Designing a minibinder against a DUF1508 domain protein

How can a small helical protein grip a surface that mixes aromatic rings, charges and exposed backbone? Covering greasy patches pays, but every polar group taken from water needs a new partner. That is the problem posed by this site on the DUF1508 domain-containing protein of Acidithiobacillus ferrivorans.

Target: MHFSIKAIKAANKAAGQHFFDRSTMSFFQSRVCRKVTGHYFVTSERCRFDQSAKRTYTLRQVMDNGWISTVGDYGAYSTSRAAHAEAARLWDQDCLEIRQDEEADAGRWEAYTAA

Starting binder, 91 residues: RIRFRREDTGLSASEIRELLRIAREIKKELEKALKPAEELLEALKEAAKKSKSKAFMKNLVEIAFDIVGFIKFSLFQVGDIIYKLEDVLAN

All structures and outcomes here are computed by a prediction model, and real binding may differ. Each step alters the binder and is compared with the baseline, the best design so far.

1. What happens when phenylalanine 76, in the binder's second helix, goes to leucine? Result: predicted affinity is about level, and the baseline stays. Phe76 lies against the target's Gln17, Phe19 and Ile68. Leucine keeps the first two and trades Ile68 for Thr24, while binder Phe73 picks up target Tyr74. An aromatic ring seems dispensable here.

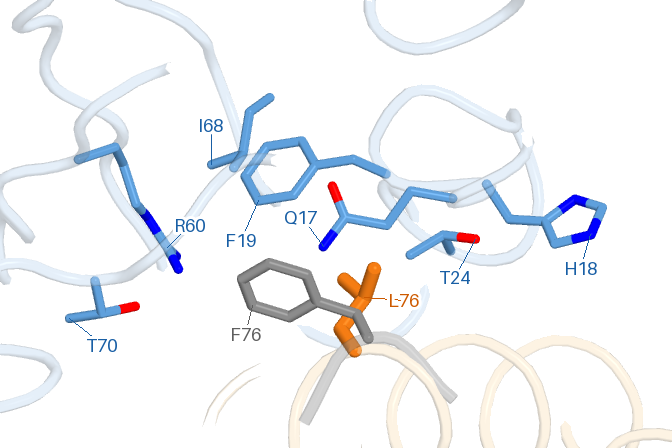
Phenylalanine 76 to leucine near target Gln17, Phe19, Thr24 and Ile68, with the old side chain gray, the new one orange and target residues blue. Only one of the repeated predictions is pictured each time, with dashes for its possible hydrogen bonds; a bond that most other predictions lack is treated as absent in the text.

2. What about aspartate 66 to phenylalanine with tyrosine 83 to phenylalanine, both in the second helix? Result: the variant underperforms in silico and is dropped. Phe66 rests against target Phe27, Arg48 and Phe49, but gives up the aspartate's salt bridge to Arg48. Phe83 keeps the tyrosine's contacts with target Met63, Trp67 and Ser69. The lost charge pair is the likelier cause, though neither swap is tested alone.

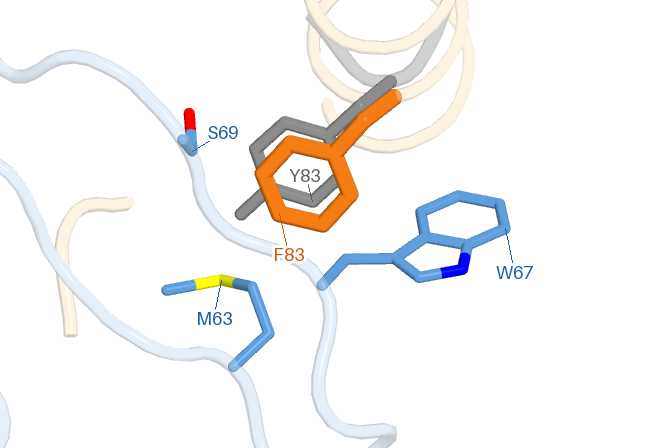
Tyrosine 83 to phenylalanine beside target Met63, Trp67 and Ser69.

3. How does arginine 3 to lysine, in the opening loop, fare alongside lysine 72 to valine in the second helix? Result: the design is far less likely to bind, by the model, and is set aside. No reliable complex emerges. In the baseline, Arg3 pairs with target Asp101, while Lys72 leans on target His18, forms a salt bridge with Asp21 and hydrogen-bonds to Ser23. Lysine keeps the charge at position 3, but valine can make neither polar bond, so suspicion falls on position 72.

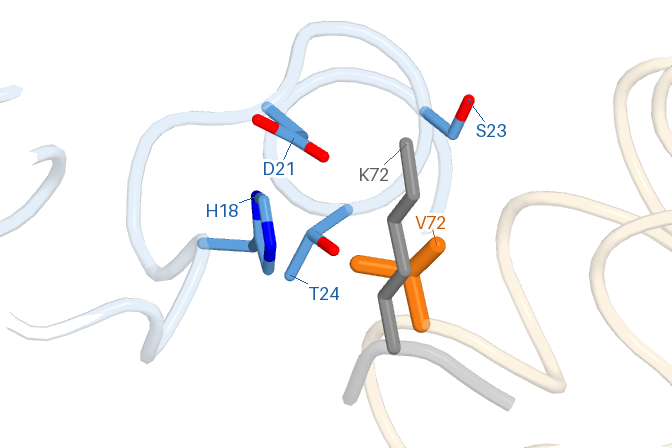
Lysine 72 to valine near target His18, Asp21, Ser23 and Thr24.

4. Suppose we change arginine 1 to serine and phenylalanine 76 to isoleucine? Result: the pair comes out ahead in the prediction and becomes the baseline. Ser1 loses Arg1's backbone hydrogen bond to target Asp94, and Ile76 keeps target Gln17 and Phe19 but not Ile68. Binder Ile2 and Tyr83 also loosen from target Val71 and Trp67, respectively. These losses do not explain the gain, and neither swap can claim it alone.

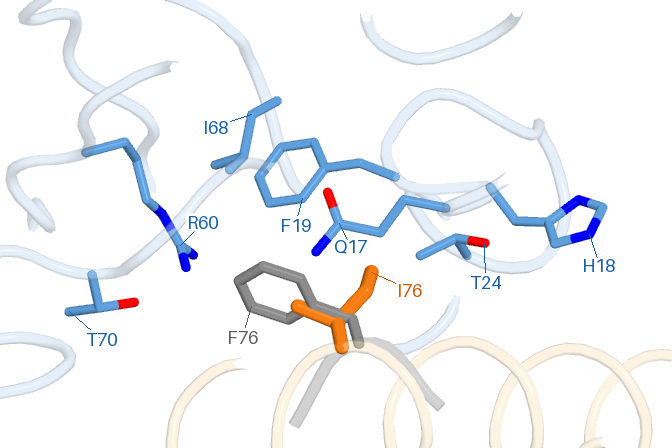
Phenylalanine 76 to isoleucine near target Gln17, Phe19 and Ile68.

5. What follows from glycine 79 to glutamate with lysine 84 to leucine, late in the second helix? Result: the score shows little difference, so the baseline holds. Where glycine only grazes target Trp67, Glu79 settles against it and hydrogen-bonds to target Gln17. Leu84 forfeits the lysine's bond to the backbone of target Thr70, and binder Tyr83 leaves target Ser69. Gains and losses may cancel.

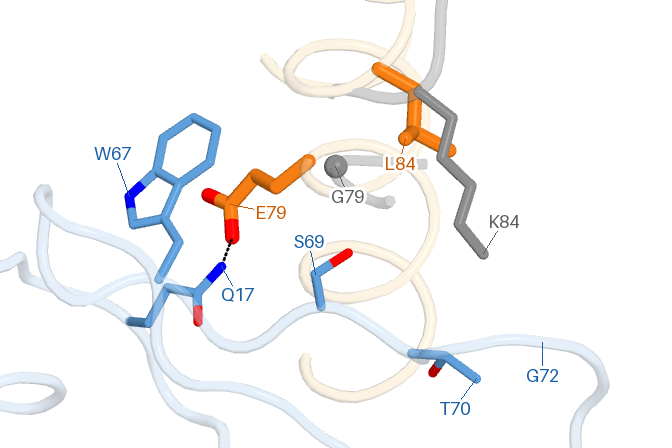
Glycine 79 to glutamate and lysine 84 to leucine, with target Gln17, Trp67, Ser69 and Thr70.

6. And phenylalanine 65 to leucine with phenylalanine 70 to isoleucine, in the same helix? Result: predicted affinity is much lower, and both swaps are discarded. The model cannot place this binder with confidence. In the baseline, Phe65 covers target Arg22, Ser23 and Ser26, and Phe70 meets target Phe27. Smaller aliphatic groups may cover that target helix poorly, but we cannot divide the blame.

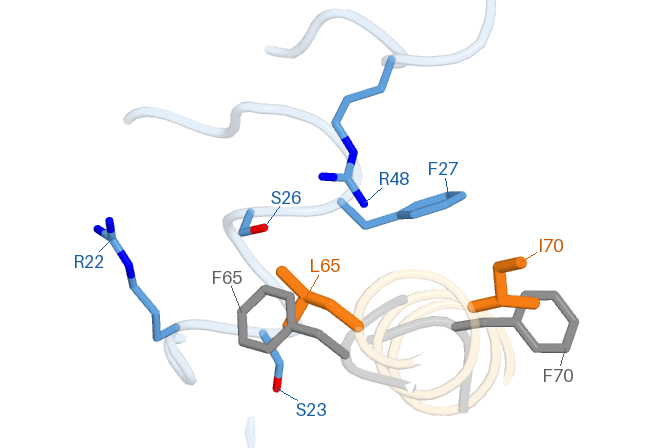
Phenylalanine 65 to leucine and phenylalanine 70 to isoleucine, with target Arg22, Ser23, Ser26 and Phe27.

7. What comes of lysine 27 to alanine in the first helix and glutamine 77 to methionine in the second? Result: this version outperforms in silico and is the new baseline. Lys27 only brushes target Trp67, and neither Ala27 nor either residue at 77 holds a steady contact. Binder Asp80 even loses its hydrogen bond to target Ser69. The contacts offer no explanation, though both new residues suit helices and might steady the fold.

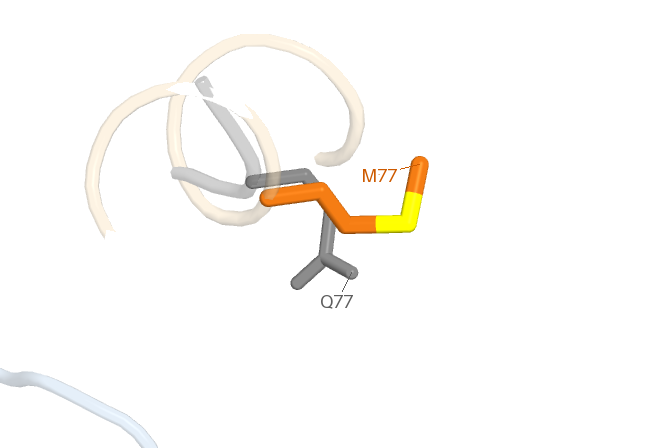
Glutamine 77 to methionine, with no target residue close enough to draw.

8. What does phenylalanine 70 to tyrosine do by itself? Result: it falls far behind in the prediction, and Phe70 stays. The ring still meets target Phe27, so no lost contact accounts for the drop. Perhaps the added hydroxyl is a poor fit for nonpolar surroundings.

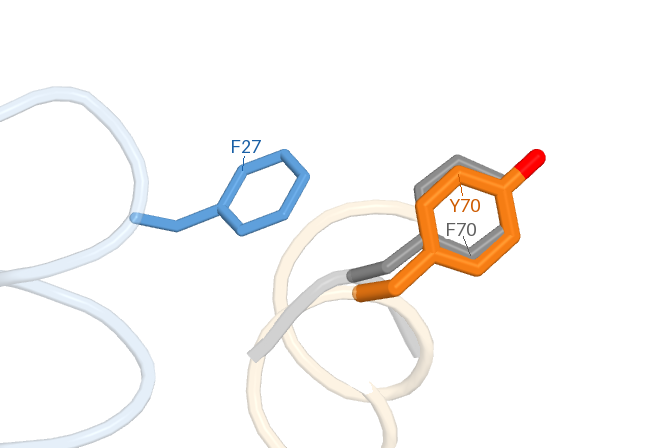
Phenylalanine 70 to tyrosine beside target Phe27.

9. How about phenylalanine 70 to glutamate? Result: this swap is greatly inferior by the score and is not kept. Glutamate also reaches target Phe27, but brings a charge where there was a hydrocarbon ring. Together with tyrosine, it suggests that touching Phe27 is not enough and that this position wants a nonpolar group.

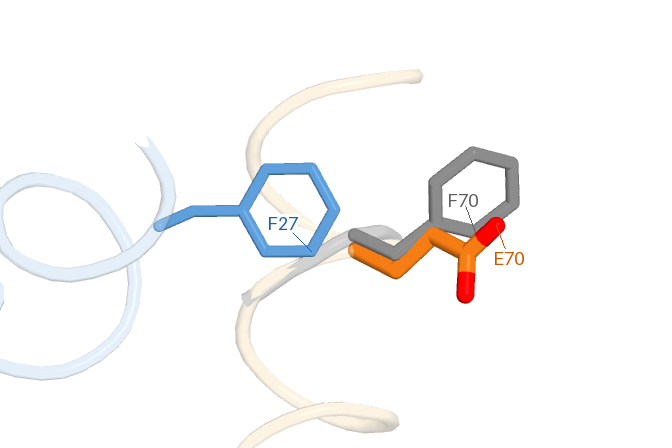
Phenylalanine 70 to glutamate beside target Phe27.

10. What if we make two neighboring swaps, glycine 69 to leucine and phenylalanine 70 to arginine? Result: the model finds binding much less likely, and the baseline stands. No dependable arrangement appears. Gly69 sits just against target Ser23, Thr24 and Phe27, where leucine may lack room. Arginine also puts a charge at position 70, so either swap could be responsible.

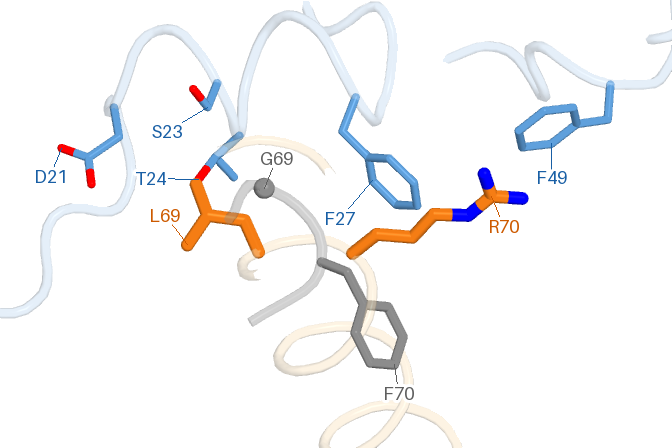
Glycine 69 to leucine and phenylalanine 70 to arginine, with target Ser23, Thr24 and Phe27.

11. Where does isoleucine 2 to leucine, in the opening loop, take us? Result: predicted affinity hardly moves, and Ile2 remains. Isoleucine skims target Val71 and Leu90, whereas leucine has no lasting partner. So light a contact apparently contributes little.

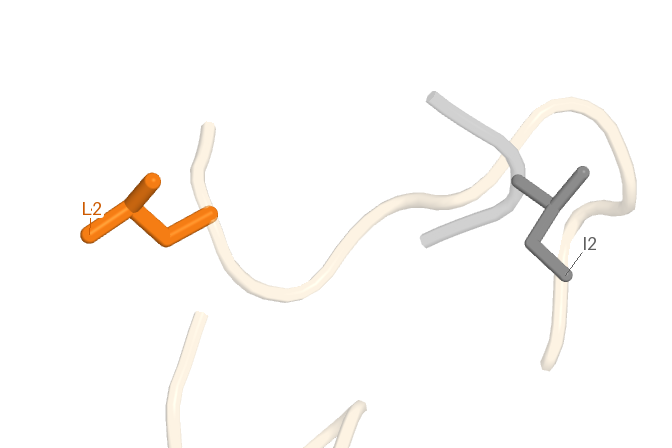
Isoleucine 2 to leucine, with the old binder overlaid on the new pose and no target residue near enough to draw.

12. What is the effect of aspartate 66 to glutamine with glycine 79 to leucine? Result: the pair underperforms badly in silico and is left behind. Gln66 still hydrogen-bonds to target Arg48, but without the charge pairing, and Leu79 presses on target Trp67. Binder Asp80 trades a bond to target Thr70 for one to Ser69, and binder Lys84 releases the backbone of target Gly72. The missing salt bridge or these shifted bonds could underlie the drop.

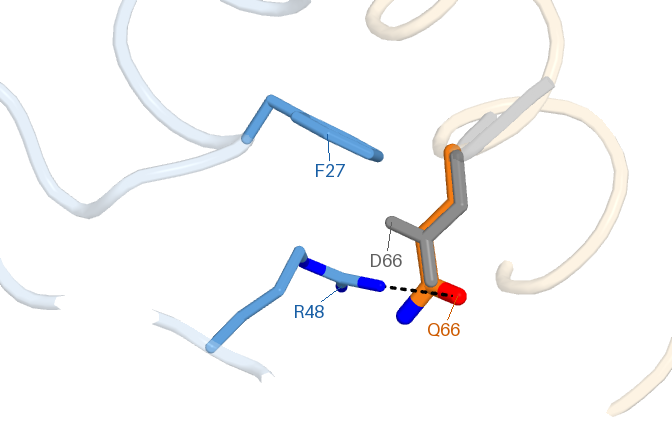
Aspartate 66 to glutamine near target Phe27 and Arg48.

13. How does the design respond to isoleucine 2 to serine with phenylalanine 65 to serine? Result: it comes out behind in the prediction, and the baseline is unchanged. Ser2 skims target Val71 and Leu90 just as isoleucine does. Ser65, however, only grazes target Ser23 and leaves Arg22 and Ser26 uncovered. That lost surface is the probable cost, despite a new contact between binder Phe73 and target Phe27.

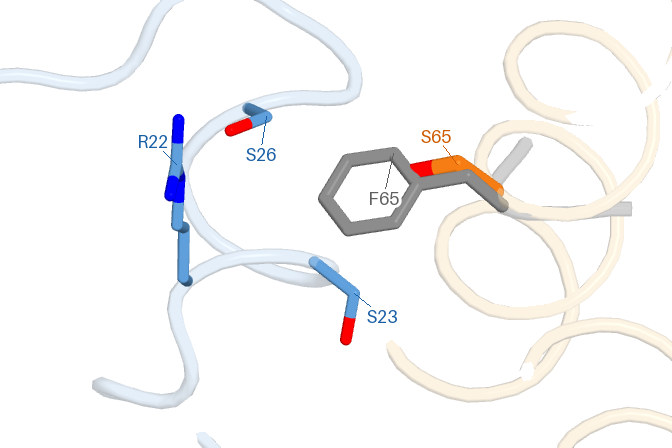
Phenylalanine 65 to serine near target Arg22, Ser23 and Ser26.

14. What happens with serine 1 to arginine and glycine 69 to tyrosine? Result: predicted affinity falls steeply, and neither swap is retained. The model finds no convincing placement. In the current baseline, the backbone of Ser1 bonds to target Gln93, but the starting design docks with arginine there. The stronger suspect is therefore tyrosine, a large ring where Gly69 already brushes the target helix.

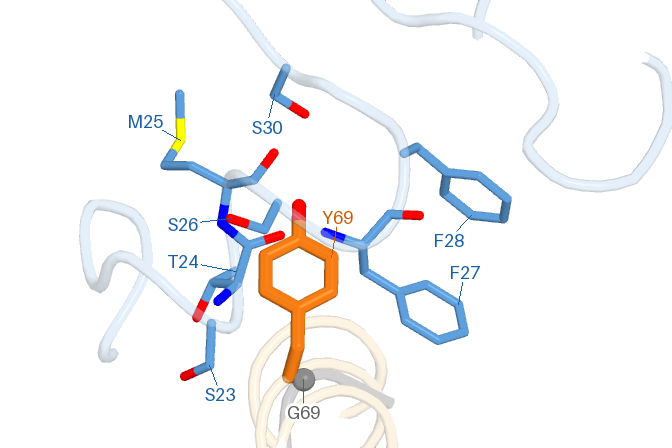
Glycine 69 to tyrosine, overlaid on the earlier design's pose, near target Ser23, Thr24, Ser26 and Phe27.

15. And if we pair aspartate 66 to asparagine with glycine 69 to aspartate? Result: the variant is far inferior by the score and is rejected. Its position on the target is uncertain. Asparagine cannot form the salt bridge to target Arg48, and Asp69 would bring bulk and charge close to target Ser23, Thr24 and Phe27. Either change might be enough.

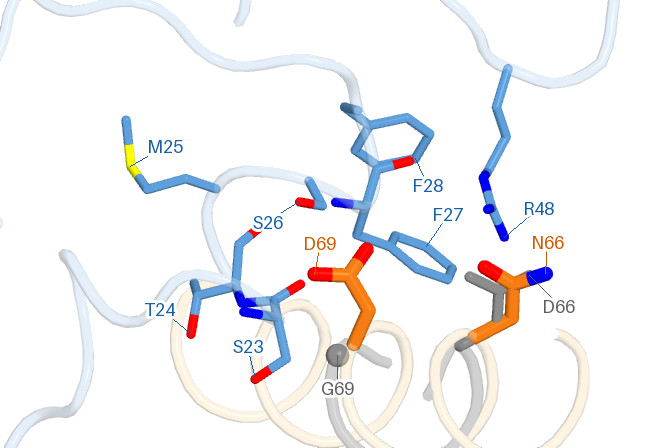
Aspartate 66 to asparagine and glycine 69 to aspartate, overlaid on the earlier design's pose, with target Ser23, Thr24, Phe27 and Arg48.

16. What do phenylalanine 65 to glutamate and valine 88 to alanine, near the second helix's end, produce? Result: the design is less likely to bind, by the model, so the baseline stays. Glu65 merely brushes target Ser23 and forms no salt bridge with Arg22. Position 88 has no steady partner either way, and binder Lys84 loses its bond to target Gly72. As with serine, losing the broad ring at 65 seems to be the cost.

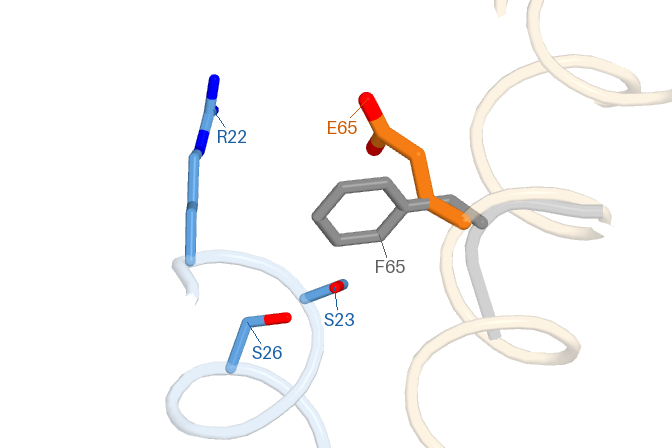
Phenylalanine 65 to glutamate near target Arg22, Ser23 and Ser26.

17. What about tyrosine 83 to methionine? Result: the two run about even in silico, and tyrosine is kept. Met83 holds target Ser69 and exchanges Met63 for Trp67. Binder Asp80 regains its bond to Ser69, while binder Lys84 loses its bond to target Gly72. A flexible nonpolar chain seems to serve this strand surface as well as a ring.

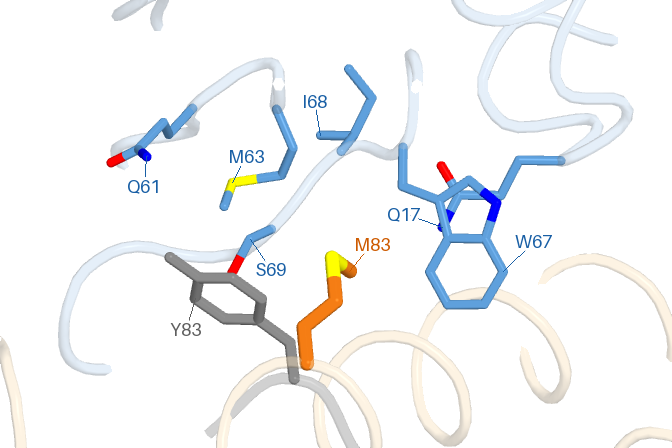
Tyrosine 83 to methionine near target Met63, Trp67 and Ser69.

18. How do lysine 72 to glutamate and lysine 84 to isoleucine fare together? Result: they land far behind in the prediction and are not adopted. No trustworthy complex forms. Glu72 would face target Asp21 with a like charge instead of a salt bridge, and Ile84 cannot repeat the lysine's bonds to the backbone of target Thr70 and Gly72. Since step 5 tolerates leucine at 84, the reversal at 72 is the likelier cause.

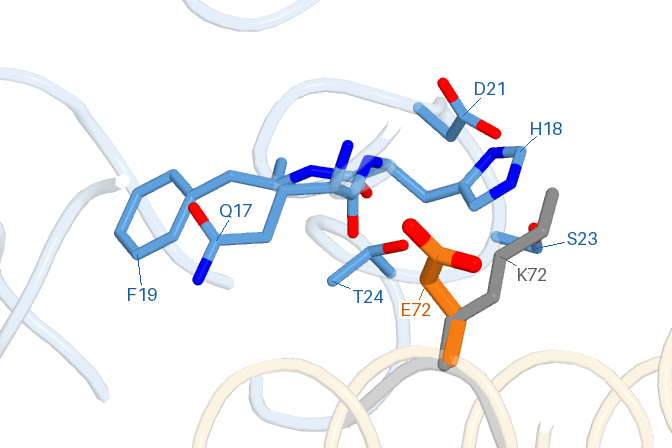
Lysine 72 to glutamate, overlaid on the earlier design's pose, near target His18, Asp21, Ser23 and Thr24.

19. What does phenylalanine 73 to glutamine do, in the middle of the second helix? Result: predicted affinity is higher, and this becomes the baseline. Phe73 rests on target Phe28. Glutamine keeps that contact, adds Thr24 and Phe27, and hydrogen-bonds to the backbone of Thr24, while binder Met77 now reaches Phe28. The slimmer side chain probably helps by satisfying a backbone group and making room for methionine.

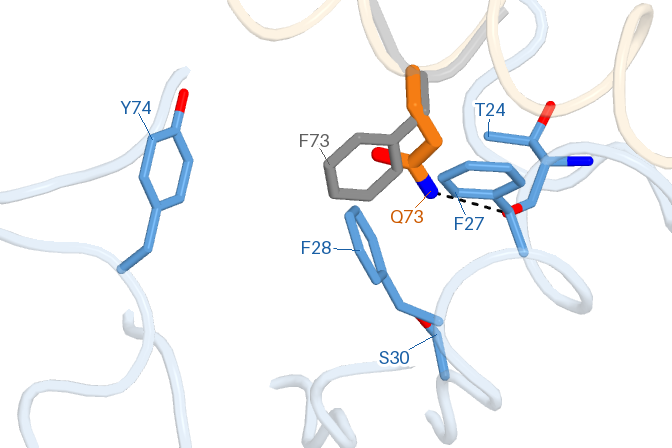
Phenylalanine 73 to glutamine near target Thr24, Phe27 and Phe28.

The best design overall comes from step 19 and carries Ser1, Ala27, Gln73, Ile76 and Met77. It far outperforms the start in silico, and its modelled interface is confident.

Final binder: SIRFRREDTGLSASEIRELLRIAREIAKELEKALKPAEELLEALKEAAKKSKSKAFMKNLVEIAFDIVGFIKQSLIMVGDIIYKLEDVLAN

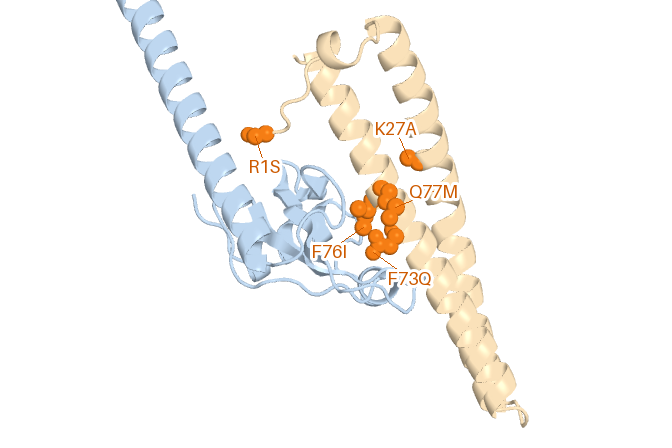
The whole final complex, with the target pale blue, the binder pale orange and the side chains that differ from the start as orange spheres.

So what does this target want? The predictions favor a binder whose second helix carries the interface. Phe70 against target Phe27 and Gln73 against the Thr24 backbone have the most direct support, from single swaps. Paired swaps point to a broad ring at 65 over target Arg22, Ser23 and Ser26, a negative charge at 66 for Arg48, glycine at 69, and a positive charge at 72 for Asp21.

Farther along, the model accepts more variety: a hydrophobic side chain at 76 for target Phe19, and tyrosine or methionine at 83. In the final complex, Met77 covers target Phe28 and Tyr74, Asp80 bonds to Thr70 and Tyr74, Tyr83 bonds to Gln61, and Lys84 holds the backbone of Thr70 and Gly72. Binder Arg3 pairs with target Glu97, while binder Lys45 sits near target Arg22, a possible repulsion that remains untested.

The predictions argue against polar groups at 70, small or charged replacements at 65, any of the side chains tried at 69, and removing the charges at 66 or 72.